This site on the Flavobacteriales tail assembly chaperone E/41/14-like protein poses a mixed chemical problem: a binder must cover nonpolar side chains on the target's helices while accommodating the charged groups around them. The starting design is a 76-residue minibinder that meets the site with two helices. All structures and binding effects described here are computational predictions, not measurements.

Target sequence: MANLEAKKDTKKQVSQEVIERVGGVERLQRIELPLDDDGNDFIEVIVCIPTRATMGEYLKYNNVNPAKAQDILVKNCLLTDKEQVLADDALFLTCVSALAELIPIRQKVIKKY

Starting binder: NKILNGDEMFLYLFFQAHLRNAEFLIREVAAALAALARSGAGRGEKRRERKRLRRLRRFRRKARRRARRRMREILS

Predicted structure:
Amino acid sequence: MANLEAKKDTKKQVSQEVIERVGGVERLQRIELPLDDDGNDFIEVIVCIPTRATMGEYLKYNNVNPAKAQDILVKNCLLTDKEQVLADDALFLTCVSALAELIPIRQKVIKKY
Amino acid sequence: NKILNGDEMFLYLFFQAHLRNAEFLIREVAAALAALARSGAGRGEKRRERKRLRRLRRFRRKARRRARRRMREILS
């Protein structure tokens, strides 16, 4: 119990204003992004689950300008360490991949494209 | 012959676009490296760009394996 509280005190945090803006603490996730090619060092960042609006913007650019689509996803969802992640291609692409895995599968609809 | 639902279709298109963007970046970095070689740039700059290119190629290889696995899961 005490050890868990001490670890909580040293973790990255976001402001209450940010928590309210994203729709509550339950919409936040901590993810680890590898800093090296061997996966020995990581940076922990805080993201929010992509909203429906963010996913719609992603899809608008997905076929035309994939780099723009990914930029939109990261800039809207990454809440900490933006400068570091945006400056390193490997961190950026890993963040995009991690965000995609947070997108919930909510509709079960049989569709022909 | 499986019909994908909306969420499955989104992930399928996402993985395809993700890999295309990784390929685009690899091409851009390779072109920058070639330009540095022609310009007579210092060994430090060339070394940094070679490292960047290697990291992107490793990422692409891992991303392809992950996408193939996830697409199999979606289609099963």
């Amino acid at each position: 119990m005490a050890n868990l509280e001490a670890k909580k005190d040293t973790k990255k945090q976001v402001s209450q204003e940010v928590i309210e803006r994203v729709g509550g603490v339950e919409r936040l996730q901590r993810i680890e992004l590898p800093l090296d090619d061997d996966g020995n060092d990581f940076i922990e960042v805080i993201v929010c689950i992509p909203t429906r609006a963010t996913m719609g913007e992603y899809l608008k650019y997905n076929n035309v300008n994939p780099a723009k689509a990914q930029d939109i996803l990261v800039k809207n969802c990454l809440l900490t360490d933006k400068e570091q992640v945006l400056a390193d291609d490997a961190l950026f692409l890993t963040c995009v991949s991690a965000l995609a895995e947070l997108i919930p599968i909510r509709q079960k609809v049989i569709k022909k494209y | 012959n499986k019909i994908l639902n909306g969420d499955e279709m989104f992930l399928y298109l996402f993985f395809q676009a993700h890999l295309r963007n990784a390929e685009f970046l690899i091409r851009e970095v390779a072109a920058a490296l070639a330009a540095l070689a022609r310009s007579g740039a210092g060994r430090g700059e060339k070394r940094r760009e070679r490292k960047r290119l290697r990291r992107l190629r490793r990422f692409r290889r891992k991303a392809r394996r992950r996408a193939r696995r996830r697409m199999r899961e979606i289609l099963s």

Each step mutates the parent sequence, the best design so far. Residues belong to the binder unless marked as the target's.

## Step 1: F24->R and R60->L

Neither F24 in helix 1 nor R60 in helix 2 touches the target consistently. Predicted affinity increases greatly, and both mutations are kept. The binder shifts: R24 meets target P66, L60 meets target L93, and L11 reaches target M55, while F10 trades target Y58 and I103 for target R52 and G56. Leucine plausibly suits its nonpolar neighbour better than arginine, but the two contributions are not separated.

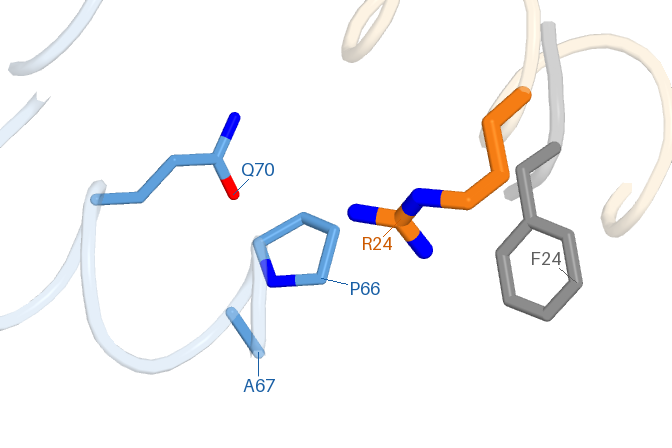
F24->R near target P66, A67 and Q70, with the old binder laid onto the new pose, the old side chain gray, the new one orange and target residues blue. Only one of the repeated predictions is pictured each time, with dashes for its possible hydrogen bonds; the text counts only contacts that most of the models share.

## Step 2: L11->I and R24->F

L11 lies against target M55 and I105, and R24 against target P66. The pair is predicted to be severely damaging and is discarded. I11 only grazes target I103, P104, I105 and Q107, and F24 finds no steady partner. Isoleucine's branching near the backbone may spoil the fit, although losing R24 could also be responsible.

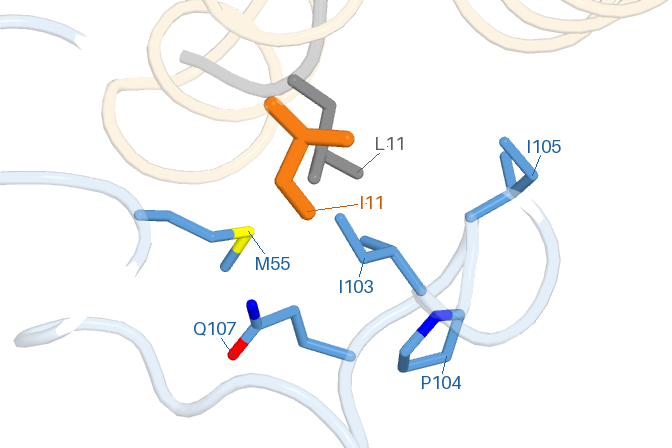
L11->I beside target M55, I103 and I105.

## Step 3: A17->T and E73->S

A17 sits against target Y58 and N62, while E73 touches target I105 and makes a backbone hydrogen bond with target R106. Predicted affinity decreases sharply, so the parent sequence stands. The variant cannot be placed reliably on the target, leaving crowding by the larger threonine as only a conjecture.

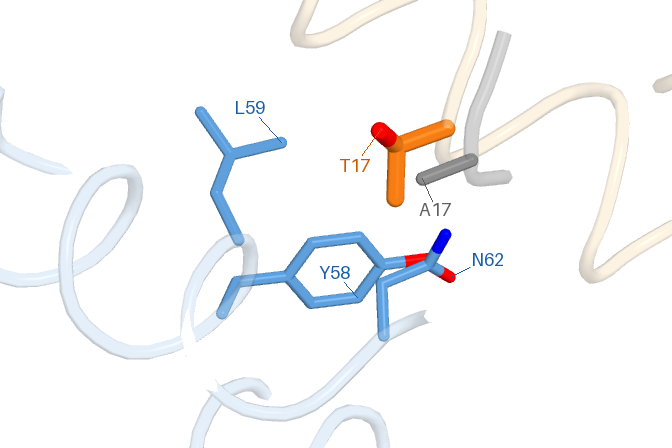
A17->T with target Y58, L59 and N62.

## Step 4: R20->V and I74->L

R20 has no lasting target contact, and I74 rests on target I105. Together the mutations decrease predicted affinity and are dropped. V20 remains unengaged and L74 keeps the same partner, but R58 loses its salt bridge to target D37. Valine's low helix propensity may contribute; the local contacts offer no explanation.

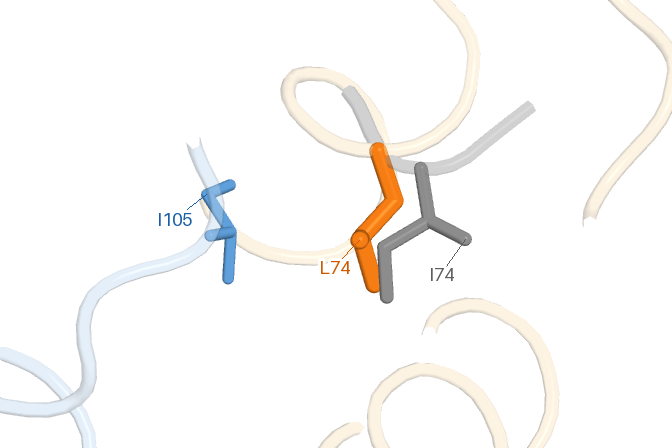
I74->L next to target I105.

## Step 5: L11->R

L11 spans the nonpolar side chains of target M55 and I105. Arginine here is predicted to be damaging, and leucine stays. R11 still touches target I105 and hydrogen bonds to the backbone of target P104, but it leaves the methionine and brings positive charge near target R52. Repulsion and poorer packing probably outweigh the new bond.

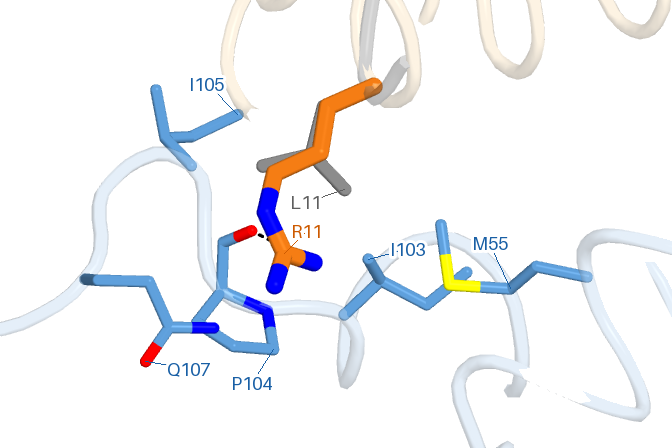
L11->R among target M55, P104 and I105.

## Step 6: L13->Q

L13 in helix 1 contacts target L59. The mutation is predicted to be advantageous and joins the parent sequence. Q13 keeps that contact, while L60 loses touch with target L93, so the contacts do not account for the gain. A polar amide may suit a partly exposed position.

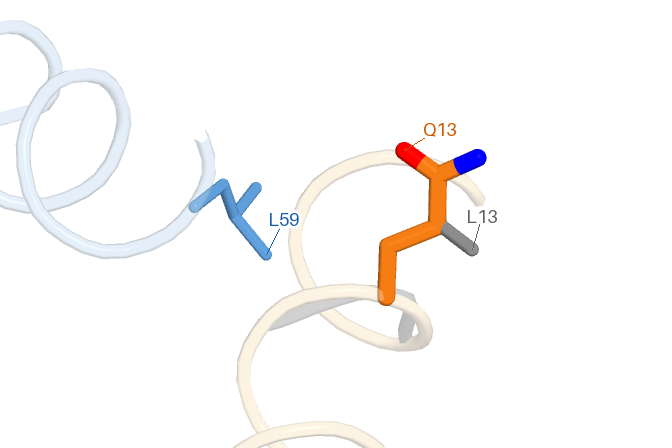
L13->Q alongside target L59.

## Step 7: R20->Q

R20 in helix 1 still lacks a steady partner. Predicted affinity is essentially unchanged with glutamine, which is not adopted. Q20 merely brushes target N62, suggesting that this position needs no positive charge.

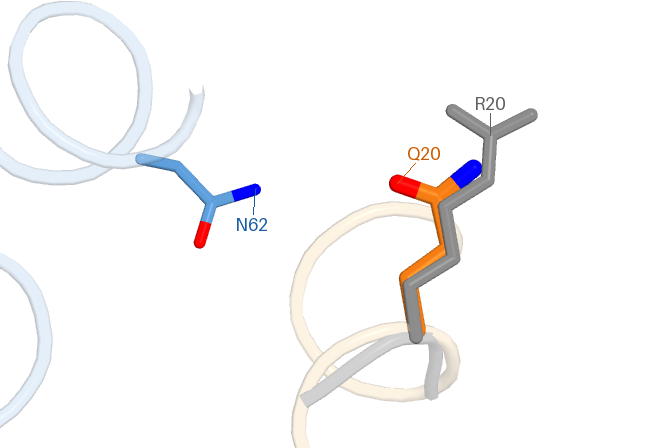
R20->Q near target N62.

## Step 8: F10->W and R69->M

F10 nestles among target R52, M55, G56 and L59, and R69 forms a salt bridge with target E101. A large decrease in predicted affinity rules the pair out. W10 keeps the same neighbours, whereas M69 disengages and R66 pairs with target E101 instead. The bulkier ring, the lost charge or both may be to blame.

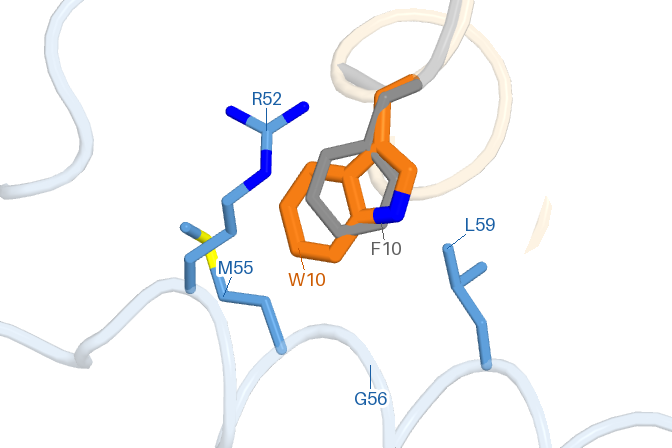
F10->W amid target R52, M55, G56 and L59.

## Step 9: R55->W and F59->I

In helix 2, R55 hydrogen bonds to the backbone of target L35 and touches target D36 and D37, while F59 covers target L93 and T94. Predicted affinity increases, and both mutations are carried forward. W55 lies along the target loop from P34 to D37 and reaches target A90. I59 contacts target A90 and L93, L60 regains target L93, and R66 hydrogen bonds to target S97. The pair probably seats this helix more snugly.

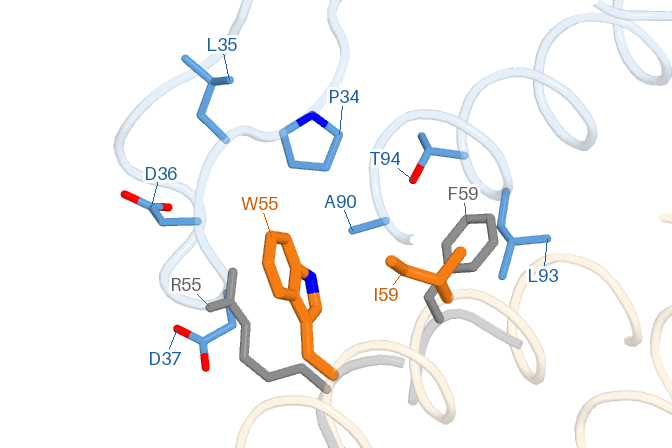
R55->W and F59->I with target P34 to D37, A90, L93 and T94.

## Step 10: F10->L and R66->N

F10 contacts target R52, M55, G56 and L59; R66 bonds to target S97 and leans on target E101. The mutations are predicted to be tolerated, but bring no gain and are not kept. L10 retains target R52 and M55, N66 retains target E101, and F14 gains target A100. An aromatic ring at position 10 appears dispensable.

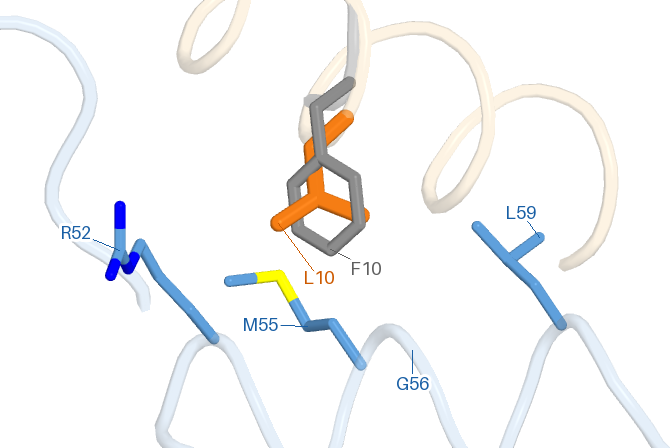
F10->L facing target R52, M55, G56 and L59.

## Step 11: H18->M and R66->N

H18 touches target V96 and A100, and R66 engages target S97 and E101. Predicted affinity holds about level, leaving the parent sequence in place. M18 contacts target Y58 and A100, N66 keeps only target E101, and N21 gains contacts with target P66 and Q70. These gains may offset losses such as the salt bridge from E8 to target R106.

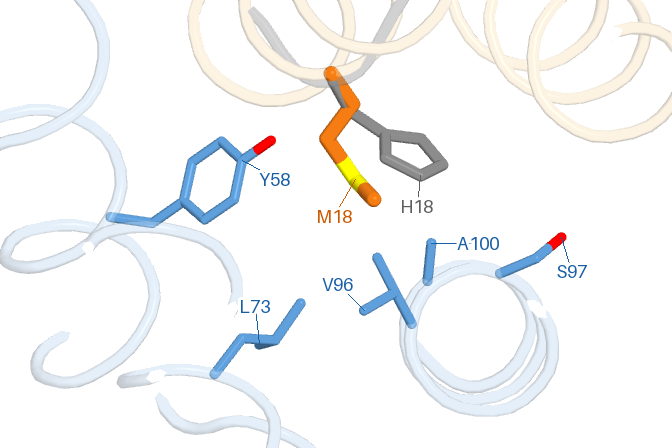
H18->M with target Y58, V96 and A100.

## Step 12: F14->G

F14 sits in a hydrophobic cluster with target M55, Y58 and I103. Glycine is predicted to be highly damaging and is rejected. No dependable bound arrangement emerges. Removing the ring likely leaves a cavity, and glycine may also loosen helix 1.

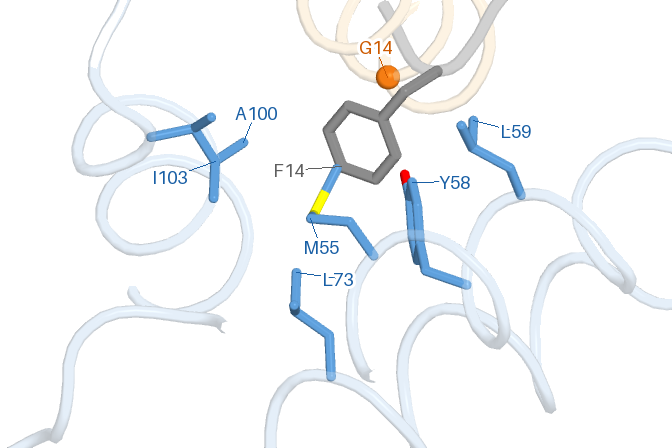
F14->G among target M55, Y58 and I103.

## Step 13: L25->Q

L25 makes only glancing contact with target Q70 and L93. The mutation has little effect on predicted affinity and is set aside. Q25 hydrogen bonds to target Q70, perhaps just repaying the cost of removing water from both amides.

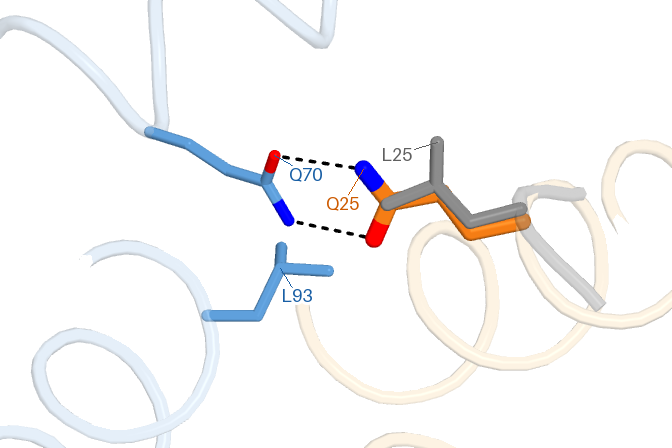
L25->Q near target Q70 and L93.

## Step 14: E8->D and R58->K

E8 and R58 form salt bridges with target R106 and D37, respectively. These charge-preserving mutations are predicted to be tolerated, and the parent sequence remains. The shorter D8 loses its bridge, while K58 maintains the other. The bridge at position 8 therefore seems to add little.

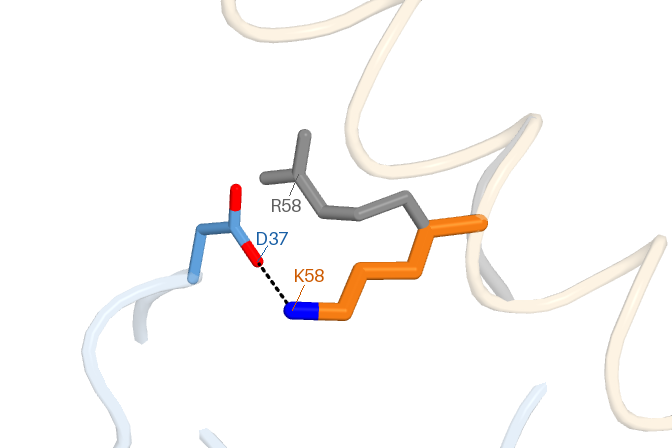
R58->K beside target D37.

## Step 15: K51->N

K51 in helix 2 makes no persistent contact with the target. Predicted affinity barely moves, and lysine is retained. N51 is equally unengaged, as expected for a position outside the interface.

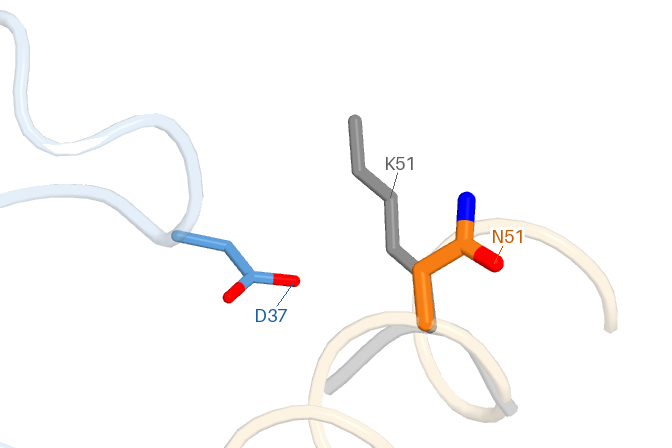
K51->N shown with target D37.

## Step 16: W55->R and R66->N

W55 covers target P34 to D37 and A90, while R66 contacts target S97 and E101. The pair is predicted to be tolerated without improving on the parent sequence. R55 bonds to the backbone of target P34 and forms a salt bridge with target D37, and N66 still touches target E101. Polar contacts may substitute for tryptophan's broad surface. This hints that F59->I matters more in step 9, although it is never tested alone.

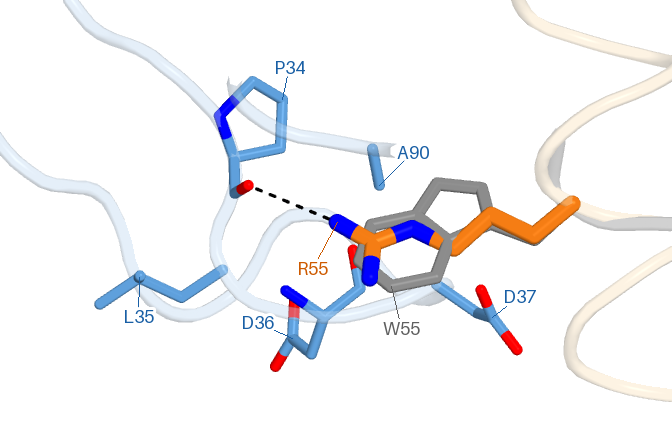
W55->R along target P34 to D37 and A90.

## The highest-ranked design

The step 9 variant ranks best, with predicted affinity far above that of the start and a confidently modelled interface. It carries L13->Q, F24->R, R55->W, F59->I and R60->L.

Final binder: NKILNGDEMFLYQFFQAHLRNAERLIREVAAALAALARSGAGRGEKRRERKRLRWLRRILRKARRRARRRMREILS

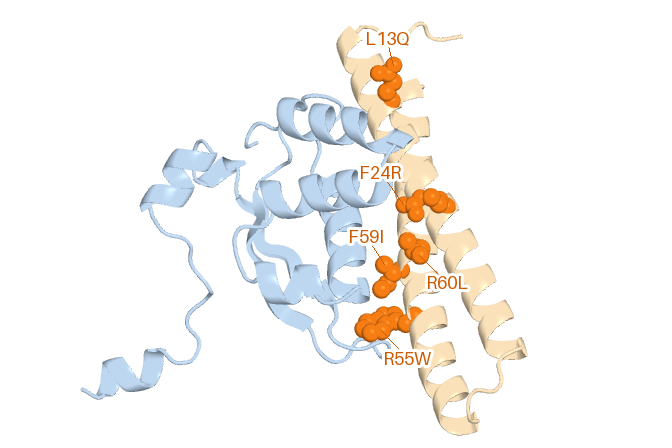
The final complex, with the target pale blue, the binder pale orange and side chains that differ from the start as orange spheres.

## What the target wants

On helix 1, the predictions favor leucine at position 11 and phenylalanine at 14 against target M55, Y58, I103 and I105. Beside these, they favor phenylalanine or leucine at 10 and glutamine over leucine at 13. Arginine at 24 is favored jointly with leucine at 60.

On helix 2, they favor aliphatic side chains at 59 and 60 near target L93, with tryptophan or arginine at 55 along the acidic target loop. Basic residues at 58, 69 and 70 complement target D37 and E101 in the model. Positions 20, 25, 51 and 66 accept neutral amides.

The predictions argue most directly against arginine at 11 and glycine at 14. They also disfavor I11 with F24, T17 with S73, V20 with L74, and W10 with M69, although the damage in each pair cannot be assigned to one mutation.